Side-chain changes in a minibinder against a bacterial polyketide cyclase

The surface that this binder covers on its target, a bacterial polyketide cyclase, consists mainly of one helix and the loops beside it. The helix presents aromatic rings and valines alongside charged side chains, and one of the loops is rich in lysine and arginine.

The target's sequence is: MVQRVDVKVRSDAPPERVYRLAADVSTWPEWSPVLRYEVEREGDANGVGEVRVFHNKGRKVPTREEVVELTPNRRVGYVLLSGLAIRDYRAFIDLAPDGGGTTIRWHSSFEPKVPGTGWFYRRVLRSVIARYAEGLAARAASGN

The starting binder, 63 residues long, is: SFLKPMSKEQLKEFLYDVEWVFALYRERYGDENLSPSKNDPGARDYKYFKRLRKETLRLLKER

The binder meets this surface with two helices and a loop near its N terminus. Nothing here has been assayed: all structures and all effects on binding are a model's predictions. Each candidate makes one change to the best design so far and is ranked against it.

What would you expect Tyr48Glu to do to the strength of binding? It is predicted to strengthen it, and the change is kept. On the binder's second helix, Tyr48 has no lasting contact with the target, whereas glutamate rests against the target's Trp119. Its methylene groups can lie along the ring, and its negative charge may also suit the target's nearby Arg123, although no salt bridge between them is seen.

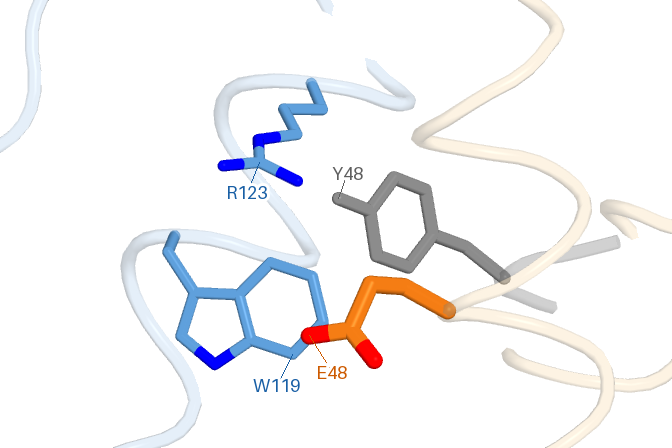
Tyr48Glu, with the old side chain in gray, the new one in orange, and the target's Trp119 and Arg123 in blue. Each close-up shows one of several predicted models, with close polar atoms joined by dashes; the text counts only contacts that most of the models share.

How would Asp45Ala change the interaction with the target? The model says it would weaken it, so aspartate stays. Asp45, on the binder's second helix, forms a salt bridge with the target's Arg123. Alanine still touches that arginine but cannot pair with its charge. That loss probably outweighs the contacts gained elsewhere, including a salt bridge from the binder's Arg28 to the target's Glu134.

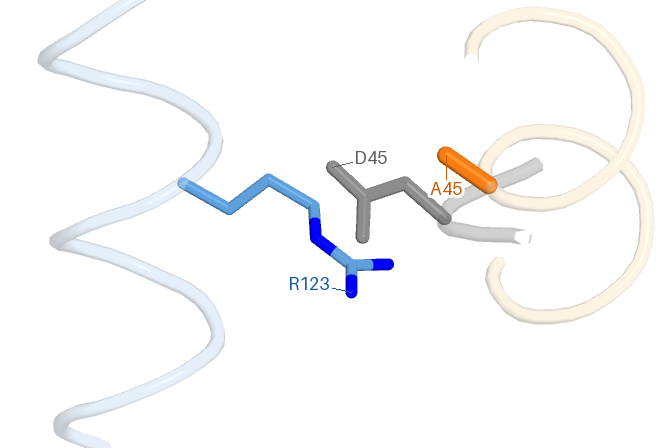
Asp45Ala beside the target's Arg123.

Is the binder improved by Phe14His? It appears not; predicted binding is far worse, and the change is dropped. On the binder's first helix, Phe14 lies against the target's Thr117, Phe120 and Tyr121, while histidine reaches only Phe120. A smaller, more polar ring is likely a poor match for this largely aromatic patch.

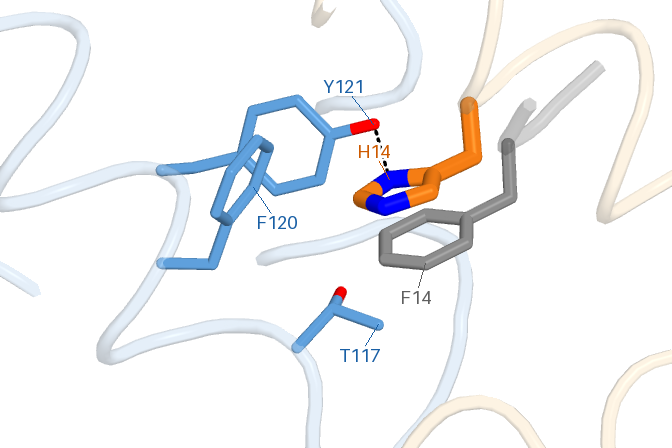
Phe14His with the target's Thr117, Phe120 and Tyr121.

What, if anything, would you expect Asp17Tyr to do to binding? Probably nothing, by the model's estimate, so aspartate remains. From the binder's first helix, Asp17 forms a salt bridge with the target's Arg59 and hydrogen bonds with its Tyr121 and Ala85 backbone. Of these bonds tyrosine keeps only the one to Ala85, but it adds packing against the target's Phe120 and Val124. The whole binder also shifts, gaining contacts along its first helix and losing some from its N-terminal loop, so gains and losses may cancel.

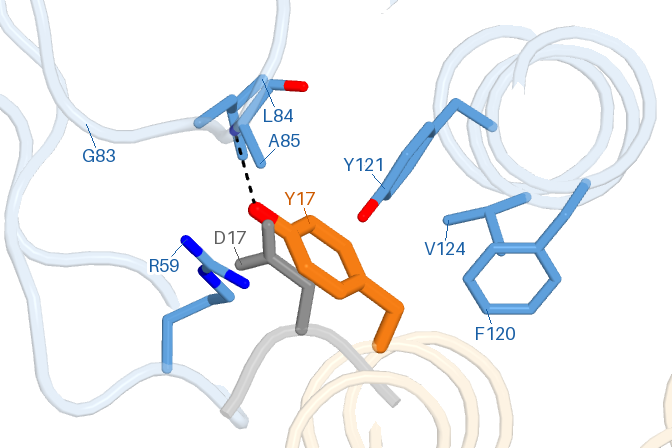
Asp17Tyr among the target's Arg59, Leu84, Ala85, Phe120, Tyr121 and Val124.

How would Phe22Met alter the interaction? It is predicted to strengthen it greatly, and this candidate becomes the best design so far. Neither side chain at this first-helix position stays in contact with the target. Elsewhere, the binder's Asp17 gains the target's Phe120 and the binder's Phe49 gains the target's Arg123, while the binder's Glu13 and Phe14 lose contacts. These exchanges do not readily explain so large an effect. Flexible methionine may let the binder's helices settle differently, but that is conjecture.

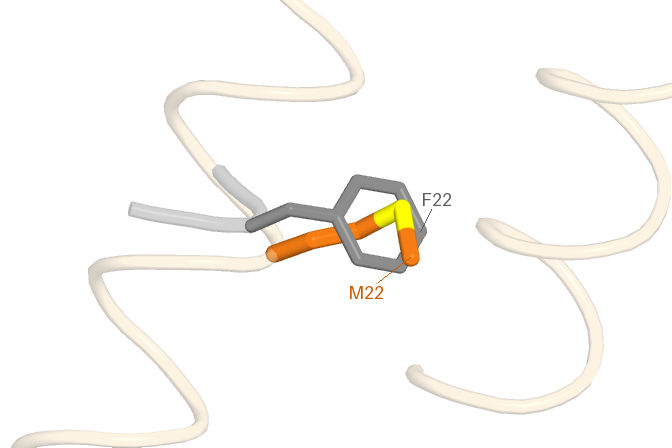
Phe22Met, with no target residue close enough to be drawn.

Does Trp20Ser improve the binder? Apparently not; modelled binding worsens, and tryptophan is retained. Trp20 extends from the binder's first helix to touch both Arg59 in a target loop and Val124 and Val128 on the target helix. Serine only grazes the target's Gly58 and Arg59. It is probably too small and polar for a site lined partly by valines.

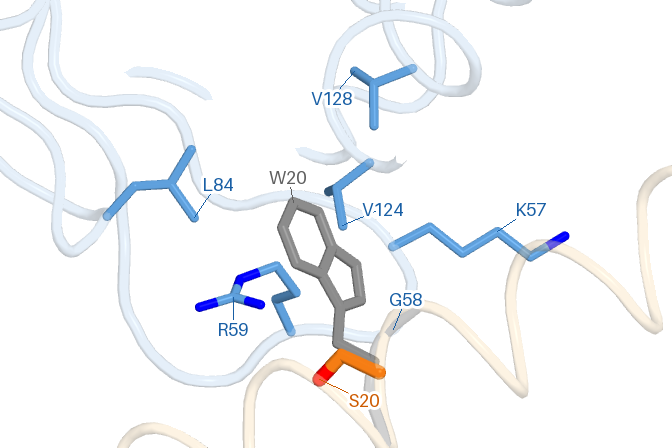
Trp20Ser with the target's Gly58, Arg59, Leu84, Val124 and Val128.

What effect would you expect from Val18Leu? Probably none: computed binding is about the same, and valine stays. Both side chains reach from the binder's first helix to the target's Phe120. Leucine's extra carbon finds no new partner, which suggests that valine already supplies what this contact needs.

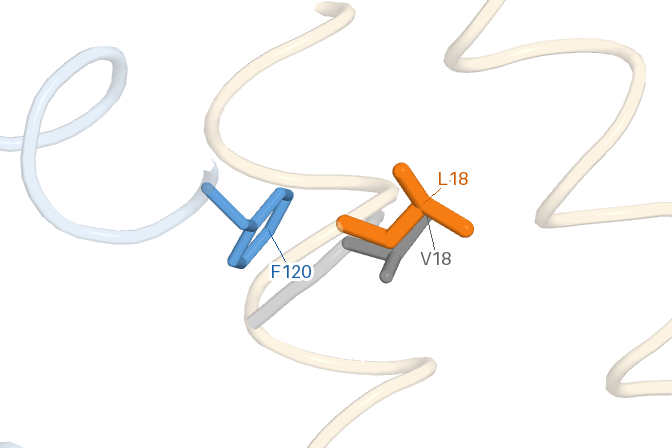
Val18Leu next to the target's Phe120.

How would Ala23Ser affect the interaction? In the model it strengthens it, and the change is carried forward. Ala23, on the binder's first helix, has no consistent partner, but serine sits against the target's Gly58. A small polar side chain plausibly suits the exposed backbone of that loop. Neighbors adjust too, and may contribute: the binder's Asp17, Trp20 and Leu24 gain the target's Leu84, Asn56 and Ser127 respectively, while the binder's Tyr16 loses packing and a hydrogen bond at the loop.

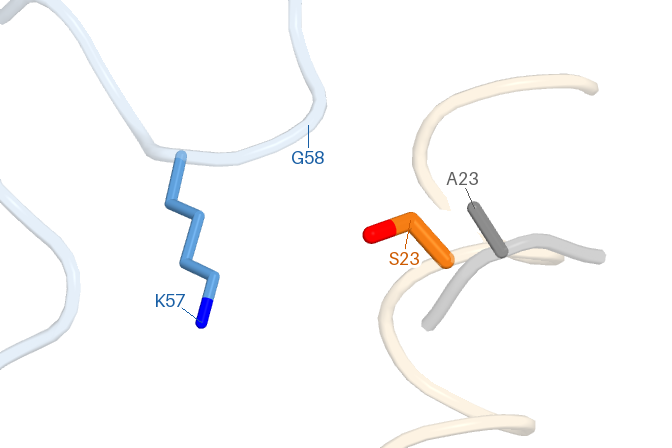
Ala23Ser beside the target's Lys57 and Gly58.

Is the binder improved by Trp20Leu? It appears not; the prediction hardly moves, so tryptophan stays. The binder's Trp20 now touches the target's Asn56, Arg59, Leu84, Val124 and Val128, whereas leucine merely brushes Val128. Those local contacts do not explain the tie. Compensation may come from the target's Arg126, which gains a hydrogen bond with the binder's Tyr25 and a salt bridge with the binder's Asp45.

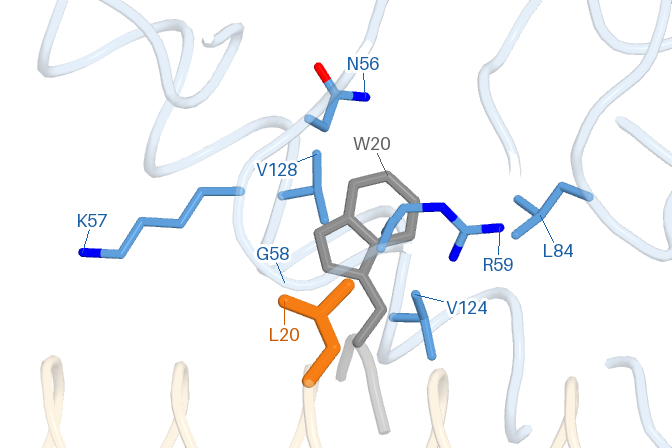
Trp20Leu with the target's Asn56, Arg59, Leu84, Val124 and Val128.

What would you expect Phe49Ala to do to binding? It is predicted to weaken it severely, and the change is discarded. Phe49, on the binder's second helix, presses against the target's Phe120 and Arg123, and alanine holds on to neither. A phenyl ring can pack with both another ring and the long side chain of arginine, so removing it probably leaves a gap. The binder's Glu13 and Phe14 regain contacts, but its Asp17, Trp20 and Leu24 lose some.

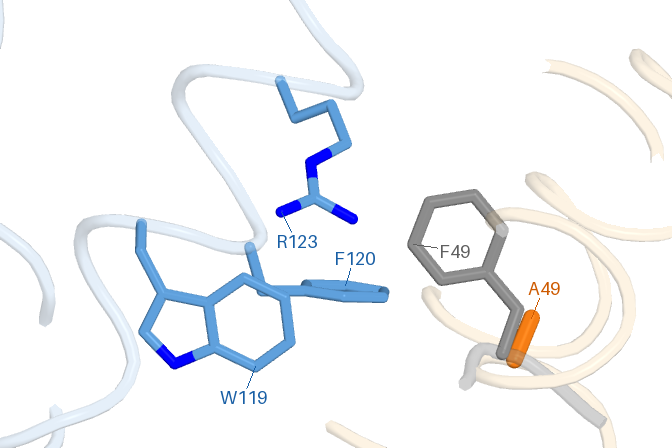
Phe49Ala facing the target's Trp119, Phe120 and Arg123.

How would Leu24Phe change the interaction? According to the model it likely wouldn't, and leucine remains. On the binder's first helix, Leu24 meets the target's Ser127 and Val128; phenylalanine keeps both and also reaches Arg131. The binder's Tyr16 and Trp20 trade some contacts for others, so the larger ring seems to rearrange the fit without a net gain.

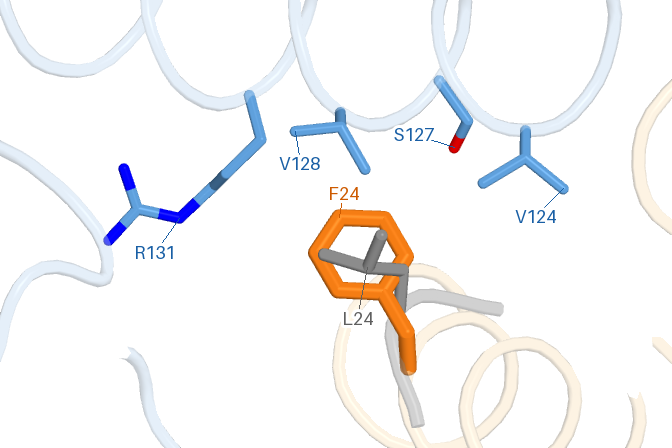
Leu24Phe along the target's Val124, Ser127, Val128 and Arg131.

Does Phe2Ile make a better binder? It seems not; predicted binding is much the same, and phenylalanine stays. In the binder's N-terminal loop, Phe2 lies over the target's Gly116 and Thr117, while isoleucine touches only Gly116. This edge of the interface may be tolerant, or a renewed contact between the binder's Phe14 and the target's Tyr121 may offset the loss.

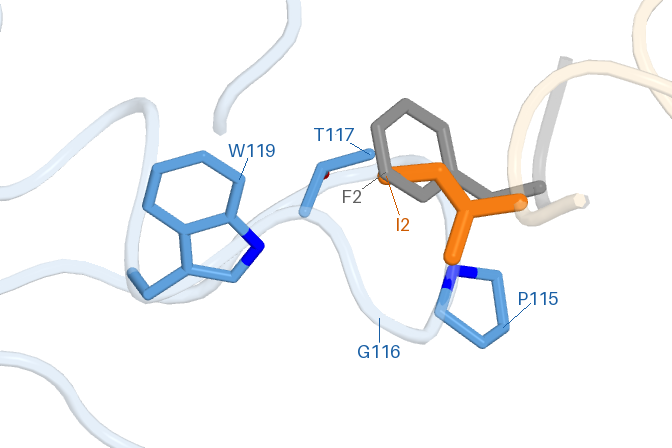
Phe2Ile near the target's Pro115, Gly116, Thr117 and Trp119.

What, if anything, should Glu19Asp do to binding? Probably nothing, the model indicates, and the change is not kept. Glu19, on the binder's first helix, only skims the target's Gly58 and Lys60, and aspartate skims Gly58 alone. The charge is preserved and there is little direct contact to lose, which may be why the shorter side chain serves equally well.

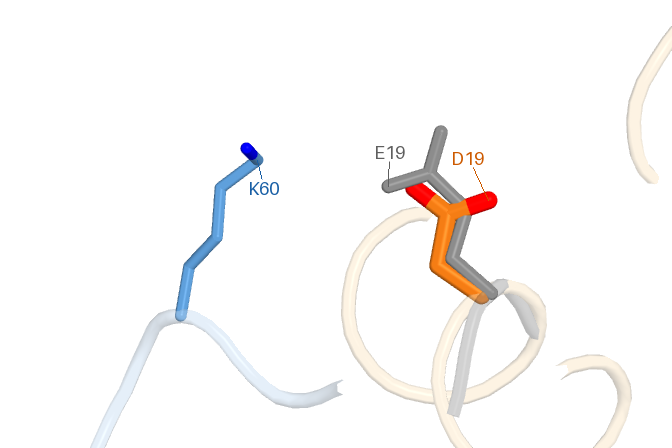
Glu19Asp beside the target's Lys60.

How would Asp17Leu affect the interaction? It is computed to weaken it, so aspartate stays. Leucine touches the target's Arg59, Leu84, Phe120, Tyr121 and Val124, but cannot make aspartate's salt bridge to Arg59 or its hydrogen bond to Tyr121. The earlier tyrosine also lacks the salt bridge, yet keeps a hydrogen bond and ranks level. Together they suggest that this position benefits from some polar bond, which packing alone does not replace.

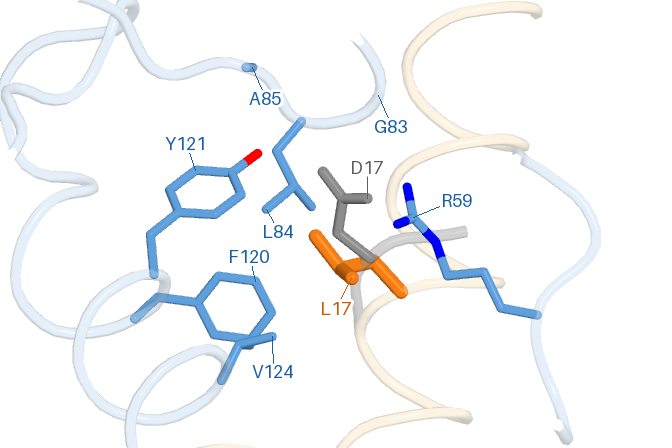
Asp17Leu among the target's Arg59, Leu84, Ala85, Phe120, Tyr121 and Val124.

Is the binder improved by Trp20Ile? It appears not; predicted binding worsens, and the candidate is set aside. Of tryptophan's partners on the target, isoleucine keeps only Arg59, leaving Asn56, Leu84 and both valines. Lost contact cannot be the whole reason, since leucine loses much the same and ranks level. Isoleucine branches closer to the backbone, which may suit the helix less well, and this candidate does not gain the bonds to the target's Arg126 seen with leucine.

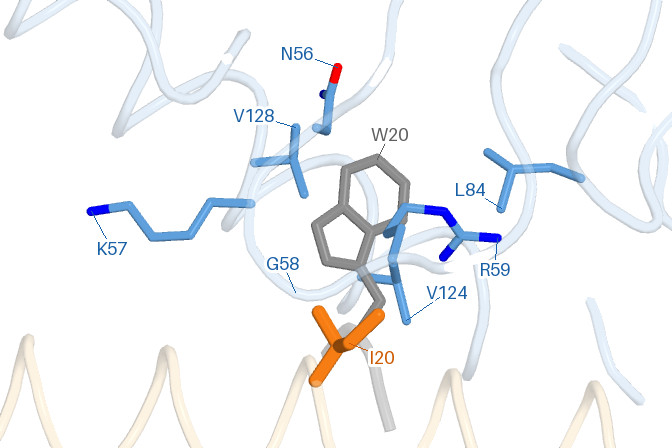
Trp20Ile with the target's Asn56, Arg59, Leu84, Val124 and Val128.

What would you expect Val18Leu to do now that the binder carries Ser23? Again the prediction is essentially unchanged, and valine is retained. Either side chain rests on the target's Phe120. With leucine, the binder's Asp17 and Leu52 lose touch with that ring, while Asp17 gains a hydrogen bond to the backbone of the target's Ala85. The added bulk seems only to redistribute contacts.

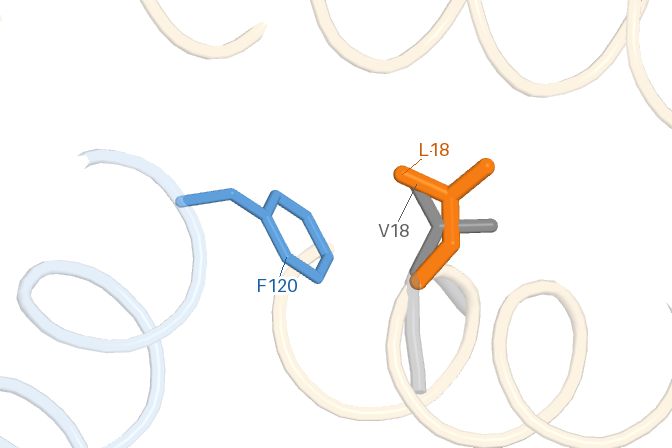
Val18Leu against the target's Phe120.

How would Trp20Phe change the interaction? In the model it makes little difference, so tryptophan remains. Phenylalanine gives up the target's Asn56 and Leu84, keeps Arg59, Val124 and Val128, and adds Gly58. A single aromatic ring appears large enough to span the distance from the target's loop to its helix.

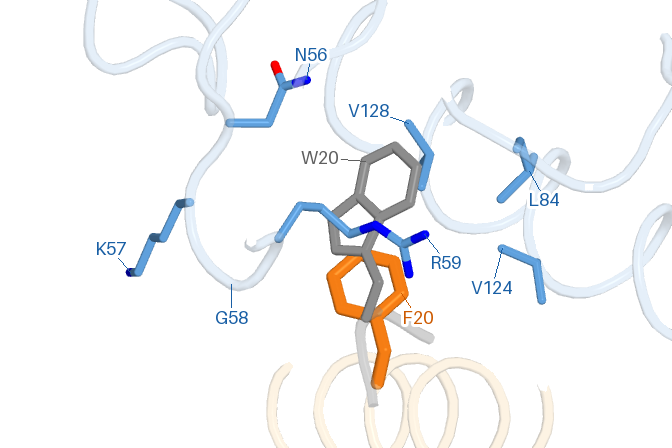
Trp20Phe with the target's Asn56, Gly58, Arg59, Leu84, Val124 and Val128.

The best design overall carries Tyr48Glu, Phe22Met and Ala23Ser. It ranks far above the starting binder, and its interface is predicted with confidence.

Its sequence is: SFLKPMSKEQLKEFLYDVEWVMSLYRERYGDENLSPSKNDPGARDYKEFKRLRKETLRLLKER

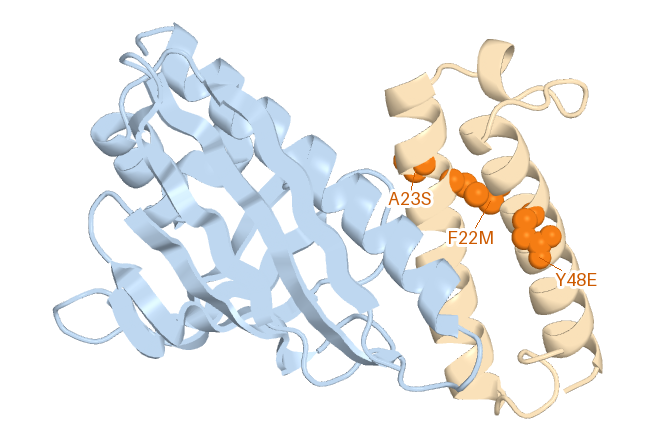
The whole final complex, with the target in pale blue, the binder in pale orange, and the side chains that differ from the start as orange spheres.

What this target wants, as far as the predictions go, is above all hydrophobic cover around its Phe120. They favor phenylalanine at binder positions 14 and 49, where histidine and alanine respectively are very costly. The binder's Val18, Val21 and Leu52 complete that cluster, and leucine serves as well as valine at 18. At binder position 20 they favor tryptophan or phenylalanine, reaching from the target's Arg59 to its Val124 and Val128; leucine is tolerated, but serine and isoleucine are best avoided.

Around that core, the predictions favor polar partners. Binder position 45 does better with aspartate, paired with the target's Arg123, than with alanine, and position 17 does better with a side chain that can hydrogen bond than with leucine. They also favor glutamate at 48 beside the target's Trp119, serine at 23 against the target's Gly58, and, strongly, methionine at 22, despite its lack of a lasting target contact. Extra bulk at binder positions 18 and 24 brings no predicted gain, nor do the conservative changes tried at 2 and 19.